The target is a DUF4054 domain-containing protein.

Target sequence: MVADKEFYYSTYHGKLSEADVEGCLARAEYMLHSLTLDRLQDGAWEQDETLAKCVRMAHCALADAQHAQDTAVLAGGKVTSESVGNWSRSVQQDDAQTGSFERRCLRIAAQYIPIRSGLLYRGVSGC

Starting minibinder sequence: NSPSEREDLKEARSLMEKMIDALEKGKDADEYYNKLLPYWKKYPNKPPELSKRLDKAYLQYLAQ

Backbone model:
Amino acid sequence: MVADKEFYYSTYHGKLSEADVEGCLARAEYMLHSLTLDRLQDGAWEQDETLAKCVRMAHCALADAQHAQDTAVLAGGKVTSESVGNWSRSVQQDDAQTGSFERRCLRIAAQYIPIRSGLLYRGVSGC
Amino acid sequence: NSPSEREDLKEARSLMEKMIDALEKGKDADEYYNKLLPYWKKYPNKPPELSKRLDKAYLQYLAQ
């Protein structure tokens, strides 16, 4: 759809296992549509070969981020461990960690997708 | 390079510089972004050198 398994390995040079890659790409695709506010639906991004590659690279990087997040949840650990918290900070971080993951994904996508494309900019309120 | 194109690109450059400054300061850039959209559609790759600065400014804004 956006980036398939072949792109992930041959162009992005990703390192997810065969067991993980398709699920992570699928869930990262939903994140990508959320981050771009469904602006990919008209297909215009595919008409520009350079932009299309940027979007597919972002998708792959989000698949890696999704896998790292899944691993942290299963282990009860913190993939994003800026570990400064004690146990009470960990409890409060659950909600912040959810928003932190989406914001971290937005920062990842912004490394690949130019802001002038109009796909990622969200405005001041974060909406 | 018509005179109207030259005026449009002067305005787009000014708006991009204001957007960059606002983002670097963690401030509201929505006015500049919305005014830039029609210029970016009309001139997809101009001015090119400010685009990298704008992307970097947005990444800095997101890191806050």
């Amino acid at each position: 759809m956006v980036a398939d398994k072949e792109f992930y390995y041959s162009t992005y040079h990703g390192k997810l296992s065969e067991a993980d890659v398709e699920g992570c790409l699928a869930r990262a695709e939903y994140m990508l549509h959320s981050l771009t506010l469904d602006r990919l639906q008209d297909g215009a991004w595919e008409q520009d070969e350079t932009l299309a590659k940027c979007v597919r690279m972002a998708h792959c990087a989000l698949a890696d981020a999704q896998h790292a997040q899944d691993t942290a949840v299963l282990a009860g650990g913190k993939v994003t461990s800026e570990s400064v918290g004690n146990w009470s900070r960990s409890v409060q971080q659950d909600d912040a960690q959810t928003g932190s993951f989406e914001r971290r994904c937005l920062r990842i996508a912004a490394q690949y997708i130019p802001i002038r494309s109009g796909l990622l900019y969200r405005g001041v309120s974060g909406c | 390079n018509s005179p109207s194109e030259r005026e449009d690109l002067k305005e787009a450059r000014s708006l991009m510089e204001k957007m960059i400054d606002a983002l670097e300061k963690g401030k509201d850039a929505d006015e500049y972004y919305n005014k830039l959209l029609p210029y970016w559609k009309k001139y997809p790759n101009k001015p090119p050198e400010l685009s990298k600065r704008l992307d970097k400014a947005y990444l800095q804004y997101l890191a806050q």

All structures and binding outcomes here are computed predictions, with no laboratory measurement behind them.

## Lys46Glu

The first mutant reverses the charge of the binder's loop residue Lys46, whose backbone hydrogen-bonds to target Arg116. Predicted binding is essentially unchanged, and the starting design is retained. Glu46 keeps the bond, probably because a backbone contact depends little on the side chain.

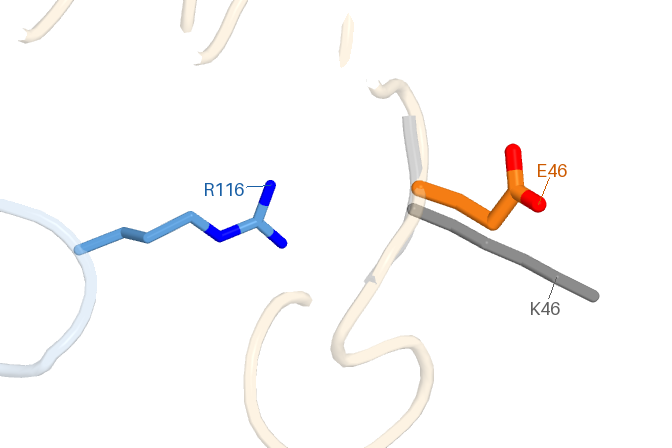
Lys46Glu near target Arg116, with the old side chain in gray, the new one in orange and target residues in blue. Throughout, dashed lines are the polar contacts of just the one model drawn; the text goes by what most predictions agree on, which may be fewer bonds.

## Tyr58Leu

Binder Tyr58, in helix 3, packs against target Ile115 and Tyr121 and hydrogen-bonds to the backbone of target Leu120. With leucine here, computed binding goes down sharply. The mutant cannot be placed reliably on the target, suggesting that hydrophobicity alone cannot replace the ring and hydroxyl.

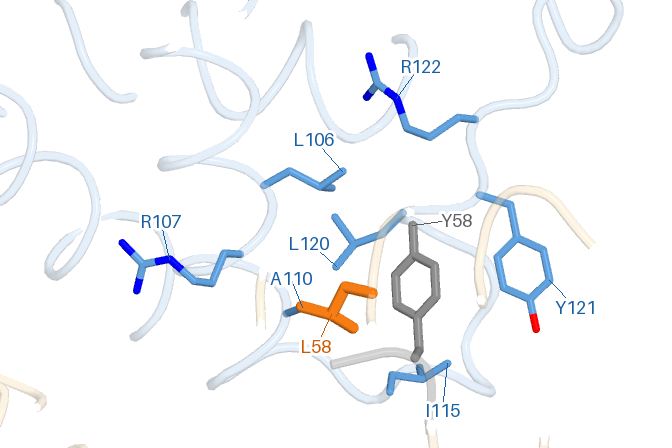
Tyr58Leu among target residues including Ile115, Leu120 and Tyr121.

## Leu59Phe

This substitution enlarges the neighboring binder residue, Leu59, which rests on target Ala110 and Gln111. The mutant is a poorer predicted binder. Its binding mode is uncertain; a rigid ring may fit badly against the target helix.

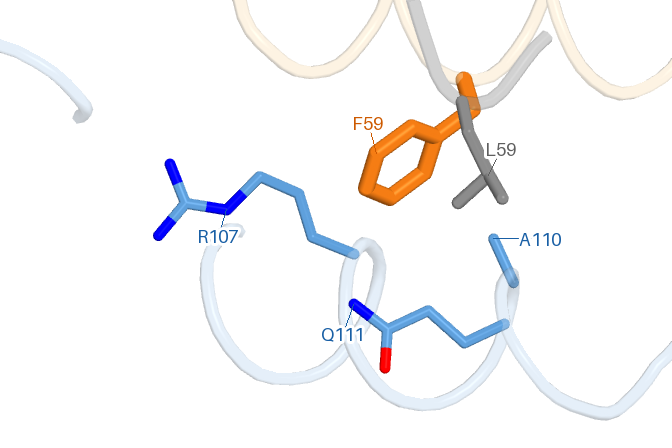
Leu59Phe beside target Arg107, Ala110 and Gln111.

## Leu62Phe

Late in helix 3, binder Leu62 packs against target Leu106 and Arg107, while its backbone hydrogen-bonds to target Arg103. Phenylalanine has a negative predicted effect. No dependable complex emerges, perhaps because the ring is too bulky for this site.

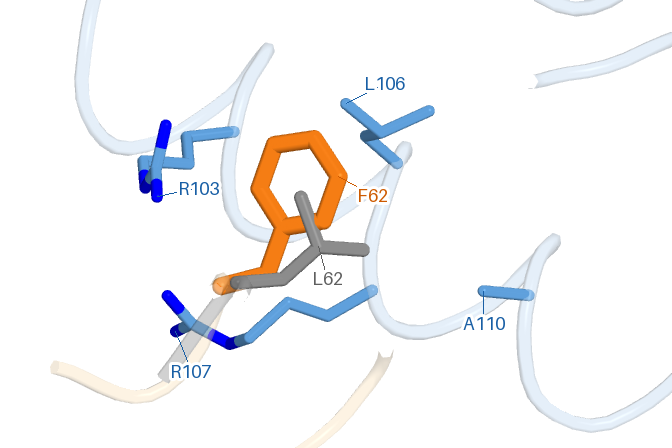
Leu62Phe, with the mutant overlaid on the earlier pose, near target Arg103, Leu106 and Arg107.

## Tyr43Phe and Asn45Asp

Both substitutions lie in the binder loop facing target Arg116, which hydrogen-bonds to the backbone of Tyr43 and only grazes Asn45. Predicted binding is weaker. The mutant's position is unresolved, and the effect of removing the hydroxyl cannot be separated from that of adding a charge.

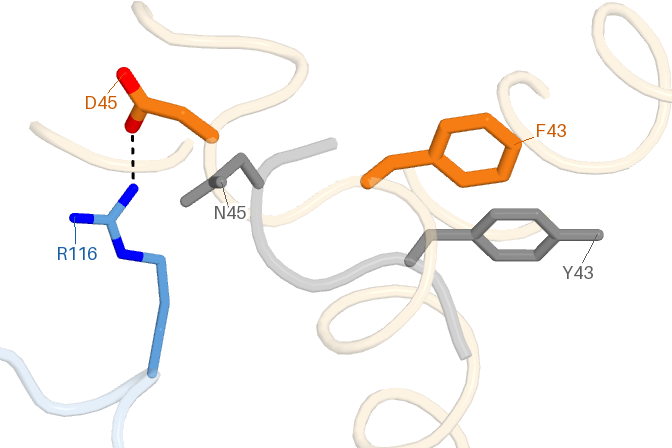
Tyr43Phe and Asn45Asp near target Arg116.

## Tyr33Leu

Binder Tyr33, in helix 2, lies against target Tyr121. Computed binding goes down when leucine takes its place. The model finds no convincing arrangement, possibly because leucine lacks the broad face that suits packing against another ring.

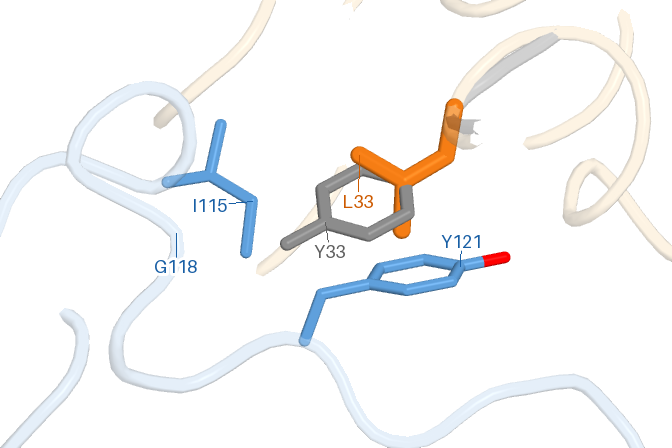
Tyr33Leu, with the mutant overlaid on the earlier pose, near target Ile115, Gly118 and Tyr121.

## Glu17Ile

This mutant makes a helix 1 position hydrophobic, replacing binder Glu17, which has no lasting contact with the target. The predicted effect is neutral, so the starting design remains the best design so far. Ile17 also stays clear of the interface, which probably explains the indifference.

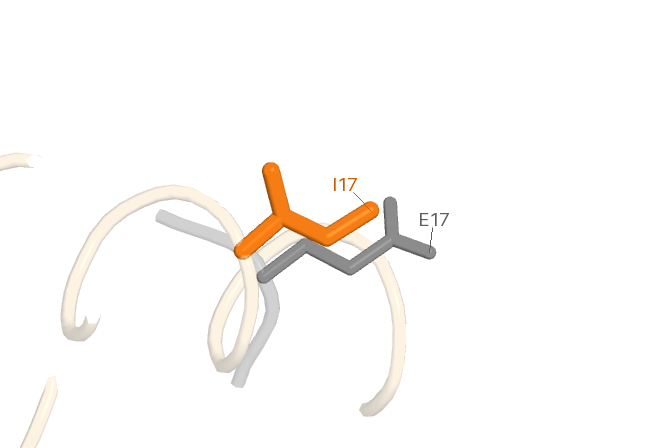
Glu17Ile, with no target residue close enough to be drawn.

## Pro48Asp

Binder Pro48 sits at the start of helix 3 and makes no sustained target contact. The aspartate mutant is a better predicted binder and becomes the best design so far.

Asp48 does not engage the target either. Binder Tyr61 gains packing on target Val124, while binder Asp30 loses its contacts with target Gly123 and Val124. The same shifts accompany Lys46Glu, so they do not explain the gain. A negative charge may instead stabilize the helix's amino-terminal end.

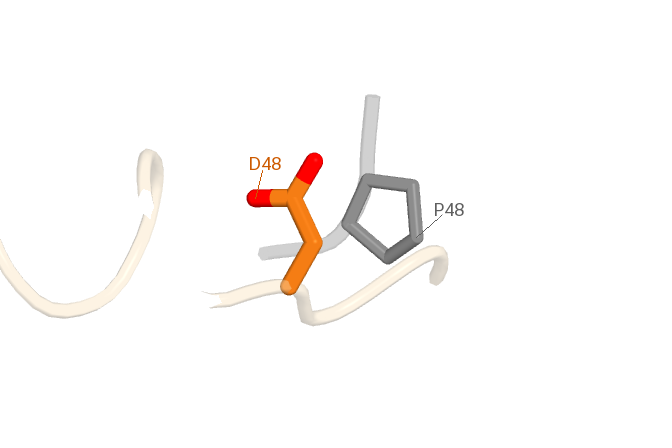
Pro48Asp, with no target residue near enough to appear.

## Ala12Met and Tyr61Leu

Binder Ala12, in helix 1, has no steady target partner, whereas Tyr61, in helix 3, packs on target Val124 and hydrogen-bonds through its backbone to target Arg103. With both replaced, predicted binding is much stronger, and the pair is carried forward.

Met12 merely brushes target Arg116, as Leu61 does target Arg103, but binder Tyr58 gains a hydrogen bond to the backbone of target Gly123. Helix 3 may sit more favorably, although neither substitution can be credited alone.

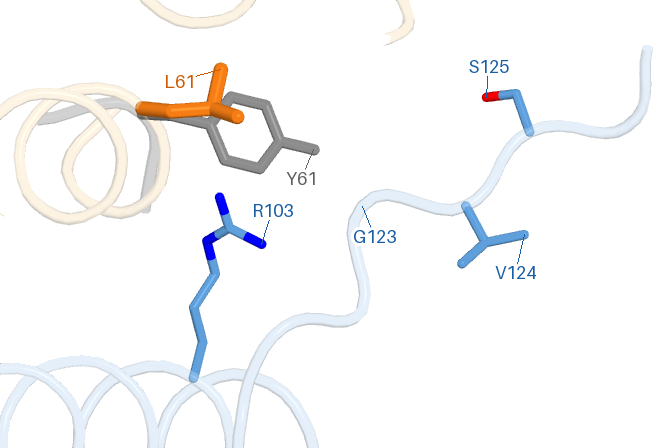
Tyr61Leu near target Arg103, Gly123, Val124 and Ser125.

## Leu62Trp

Tryptophan replaces binder Leu62, which contacts target Arg103, Leu106 and Arg107. The predicted effect is strongly negative. Trp62 still packs on target Leu106, but exchanges the other contacts for target Arg122, Gly126 and Cys127, while binder Leu59 shifts from target Gln111 to Arg107. As with phenylalanine, aromatic bulk seems to disturb a fit that suits leucine.

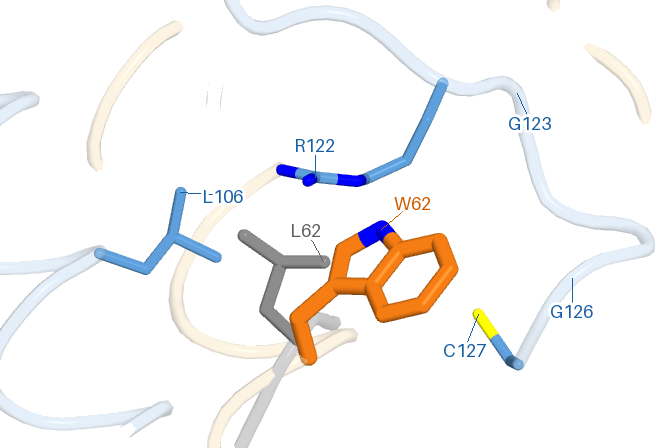
Leu62Trp, with the old binder overlaid on the new pose, near target Leu106, Arg122, Gly126 and Cys127.

## Leu61His

Binder Leu61, in only light contact with target Arg103, becomes histidine. This mutant is a far poorer predicted binder. His61 packs on target Val124 and Cys127, but binder Tyr58 loses its bond to target Gly123. That bond is also absent with tyrosine at 61, so a ring here may hinder it.

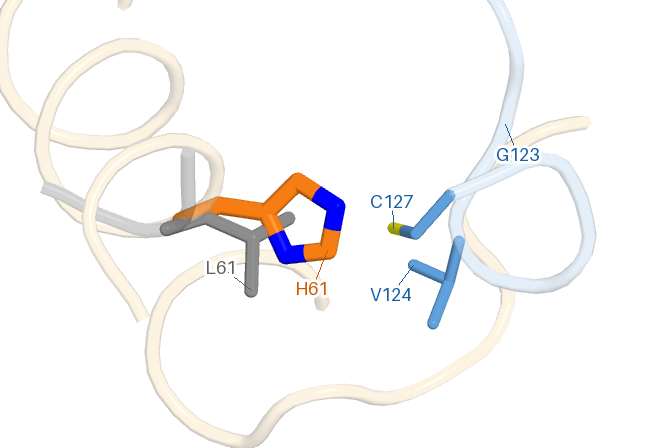
Leu61His beside target Gly123, Val124 and Cys127.

## Tyr33Leu in the current background

In the best design so far, binder Tyr33 both packs on target Tyr121 and hydrogen-bonds to the backbone of target Gly118. Leucine makes predicted binding much weaker. Placement is again unreliable, consistent with a preference for a ring against target Tyr121, and leucine's side chain cannot supply the hydrogen bond.

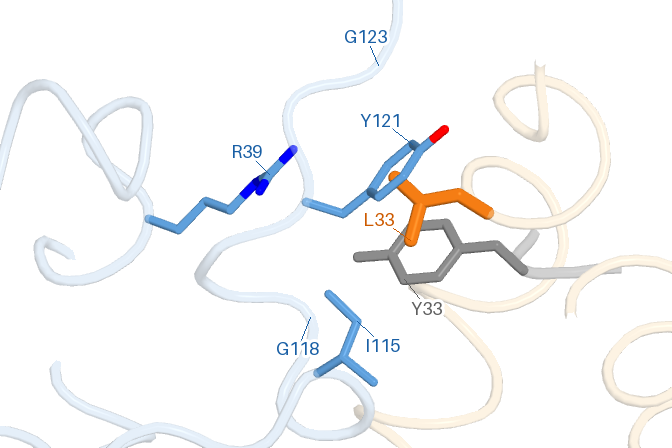
Tyr33Leu among target residues including Ile115, Gly118 and Tyr121.

## Leu54Ile

This substitution moves the side-chain branch of binder Leu54, a helix 3 residue packed against target Ile115. Computed binding goes up, making the mutant the best design so far.

Ile54 keeps the contact, and binder Tyr33 now packs on target Ile115 too. Hydrogen bonds from binder Tyr33 to target Gly118 and from binder Ser51 to target Arg116 disappear. Closer hydrophobic packing plausibly outweighs these losses.

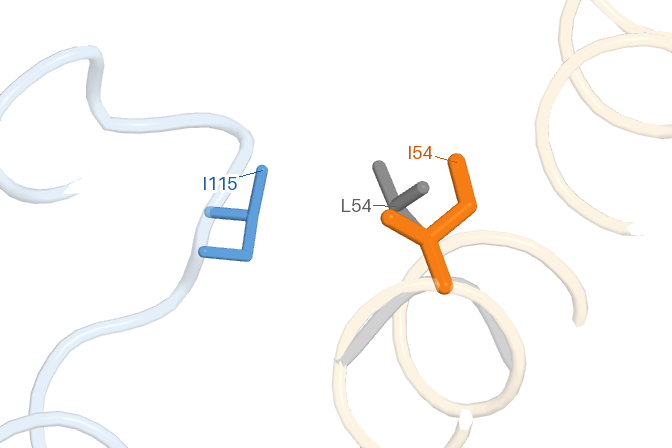
Leu54Ile against target Ile115.

## Asp30His

Binder Asp30, in helix 2, hydrogen-bonds to target Tyr121. Histidine has a large negative effect on predicted binding. His30 packs on that tyrosine instead, as does binder Leu23. Meanwhile, binder Tyr58 loses its bond to target Gly123, and binder Leu61 and Leu62 lose their packing on target Cys127. The aspartate may help hold this target loop in a shape that fits helix 3.

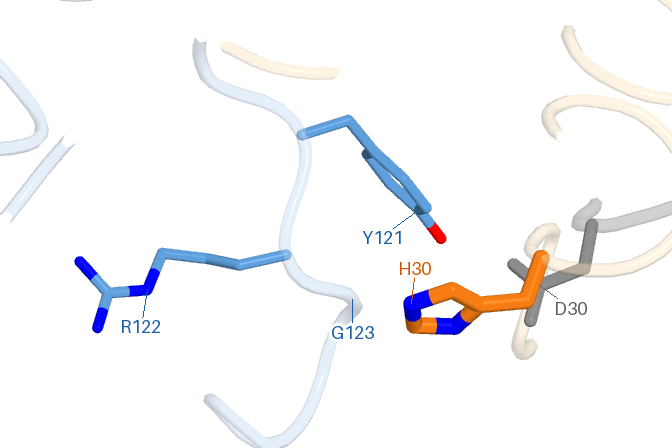
Asp30His near target Tyr121, Arg122 and Gly123.

## Asp55Val

In helix 3, binder Asp55 lies against target Pro114 and hydrogen-bonds to the backbone of target Ile115. Computed binding goes down steeply with valine. No trustworthy complex is obtained, probably because a nonpolar side chain leaves that backbone group without its partner.

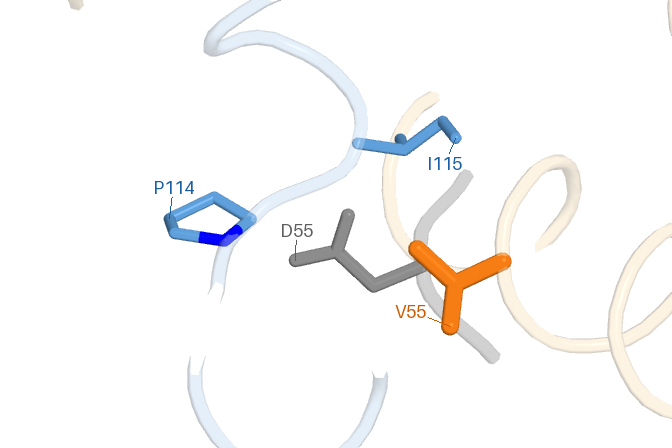
Asp55Val beside target Pro114 and Ile115.

## Asp28Glu and Tyr58Ile

Binder Asp28, in a loop, only skims target Val124. Binder Tyr58 now packs on target Ile115, Tyr121 and Cys127 and hydrogen-bonds to the backbones of target Arg122 and Gly123. The double mutant is a much poorer predicted binder, and its orientation is uncertain. Given Tyr58Leu, losing the tyrosine is the likelier cause, though Glu28 may contribute.

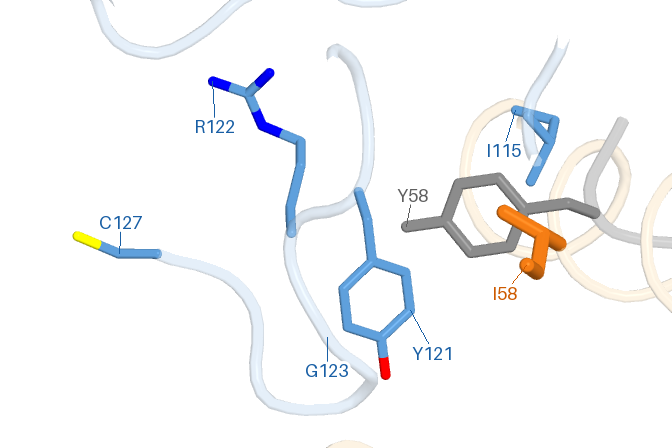
Tyr58Ile among target Ile115, Tyr121, Arg122, Gly123 and Cys127.

## Tyr33Lys

A positive charge replaces the ring of binder Tyr33, which lies on target Ile115 and Tyr121. Predicted binding is far weaker. Lys33 still touches target Tyr121, but loses target Ile115 and approaches target Arg39. Repulsion between like charges probably compounds the loss of aromatic packing.

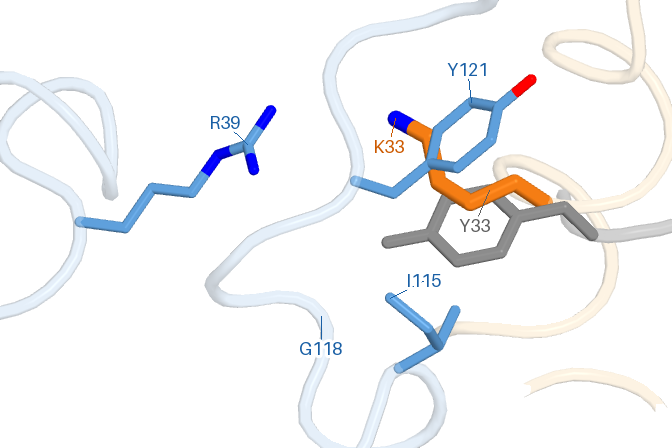
Tyr33Lys near target Arg39, Ile115, Gly118 and Tyr121.

## Tyr58Lys

Lysine is substituted for binder Tyr58, which bridges target Ile115 and the target loop from Tyr121 to Cys127. The predicted effect is severely negative, and the binding mode cannot be established. Lysine can donate hydrogen bonds, but like leucine and isoleucine it lacks the ring that this hydrophobic site appears to favor.

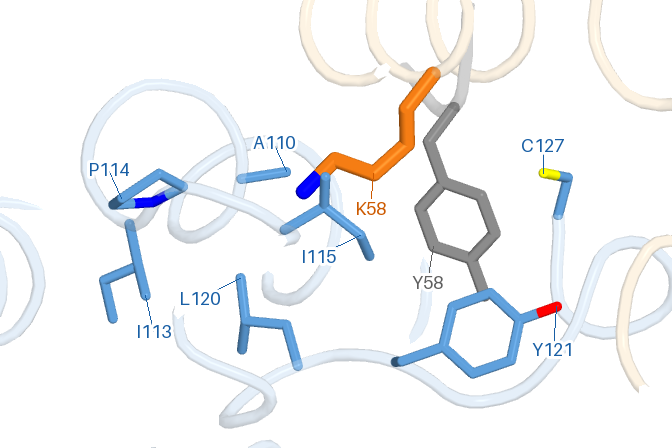
Tyr58Lys among target residues including Ile115, Leu120, Tyr121 and Cys127.

## Pro44Met

Methionine replaces binder Pro44, a loop residue whose backbone hydrogen-bonds to target Arg116. Computed binding goes down, and the substitution is not kept. Met44 makes only glancing contact with the arginine, suggesting that proline's rigidity positions the backbone for the bond.

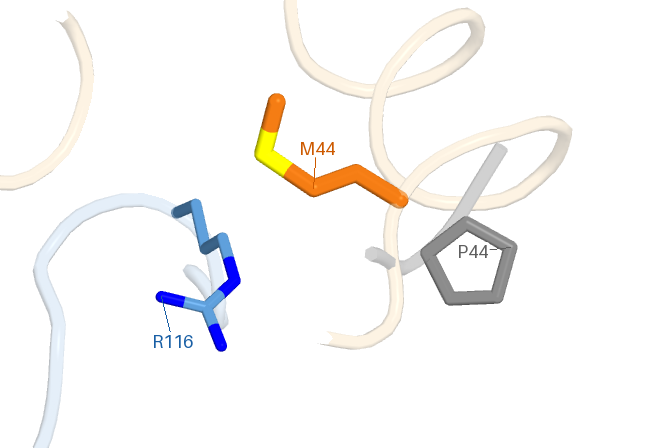
Pro44Met near target Arg116.

## What the predictions favor

The best design overall carries Ala12Met, Pro48Asp, Leu54Ile and Tyr61Leu. It is a much better predicted binder than the starting design, and its interface is modelled with confidence.

Final sequence: NSPSEREDLKEMRSLMEKMIDALEKGKDADEYYNKLLPYWKKYPNKPDELSKRIDKAYLQLLAQ

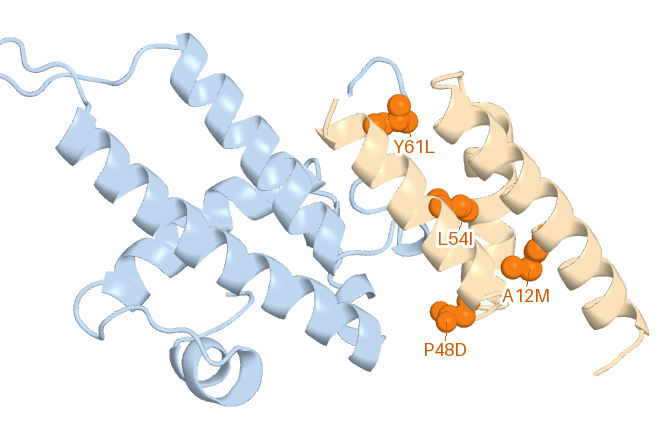
The final complex, with the target in pale blue, the binder in pale orange and side chains that differ from the start as orange spheres.

The predictions favor hydrophobic packing around target Ile115 and Tyr121, supplied by binder Tyr33, Tyr58 and Ile54, with support from Met19. Both tyrosines are best kept, and Tyr58 also hydrogen-bonds to the target's loop backbone. Nearby, the models prefer small hydrogen-bond acceptors: binder Asp30 for target Tyr121 and binder Asp55 for the backbone of target Ile115.

The target helix from Arg103 to Gln111 suits leucines at binder positions 59 and 62, while binder Leu61 covers target Val124 and Cys127. Target Arg116 is met by binder Trp40, Ser51 and the backbone of Pro44. Away from the interface, aspartate is favored at binder position 48, and Met12 is supported only together with Leu61.

The predictions argue against aromatic side chains at binder positions 59 and 62, histidine at 30 or 61, and aliphatic residues or lysine in place of Tyr33 or Tyr58. They also discourage replacing Asp55 with a nonpolar residue or giving up the rigidity of Pro44.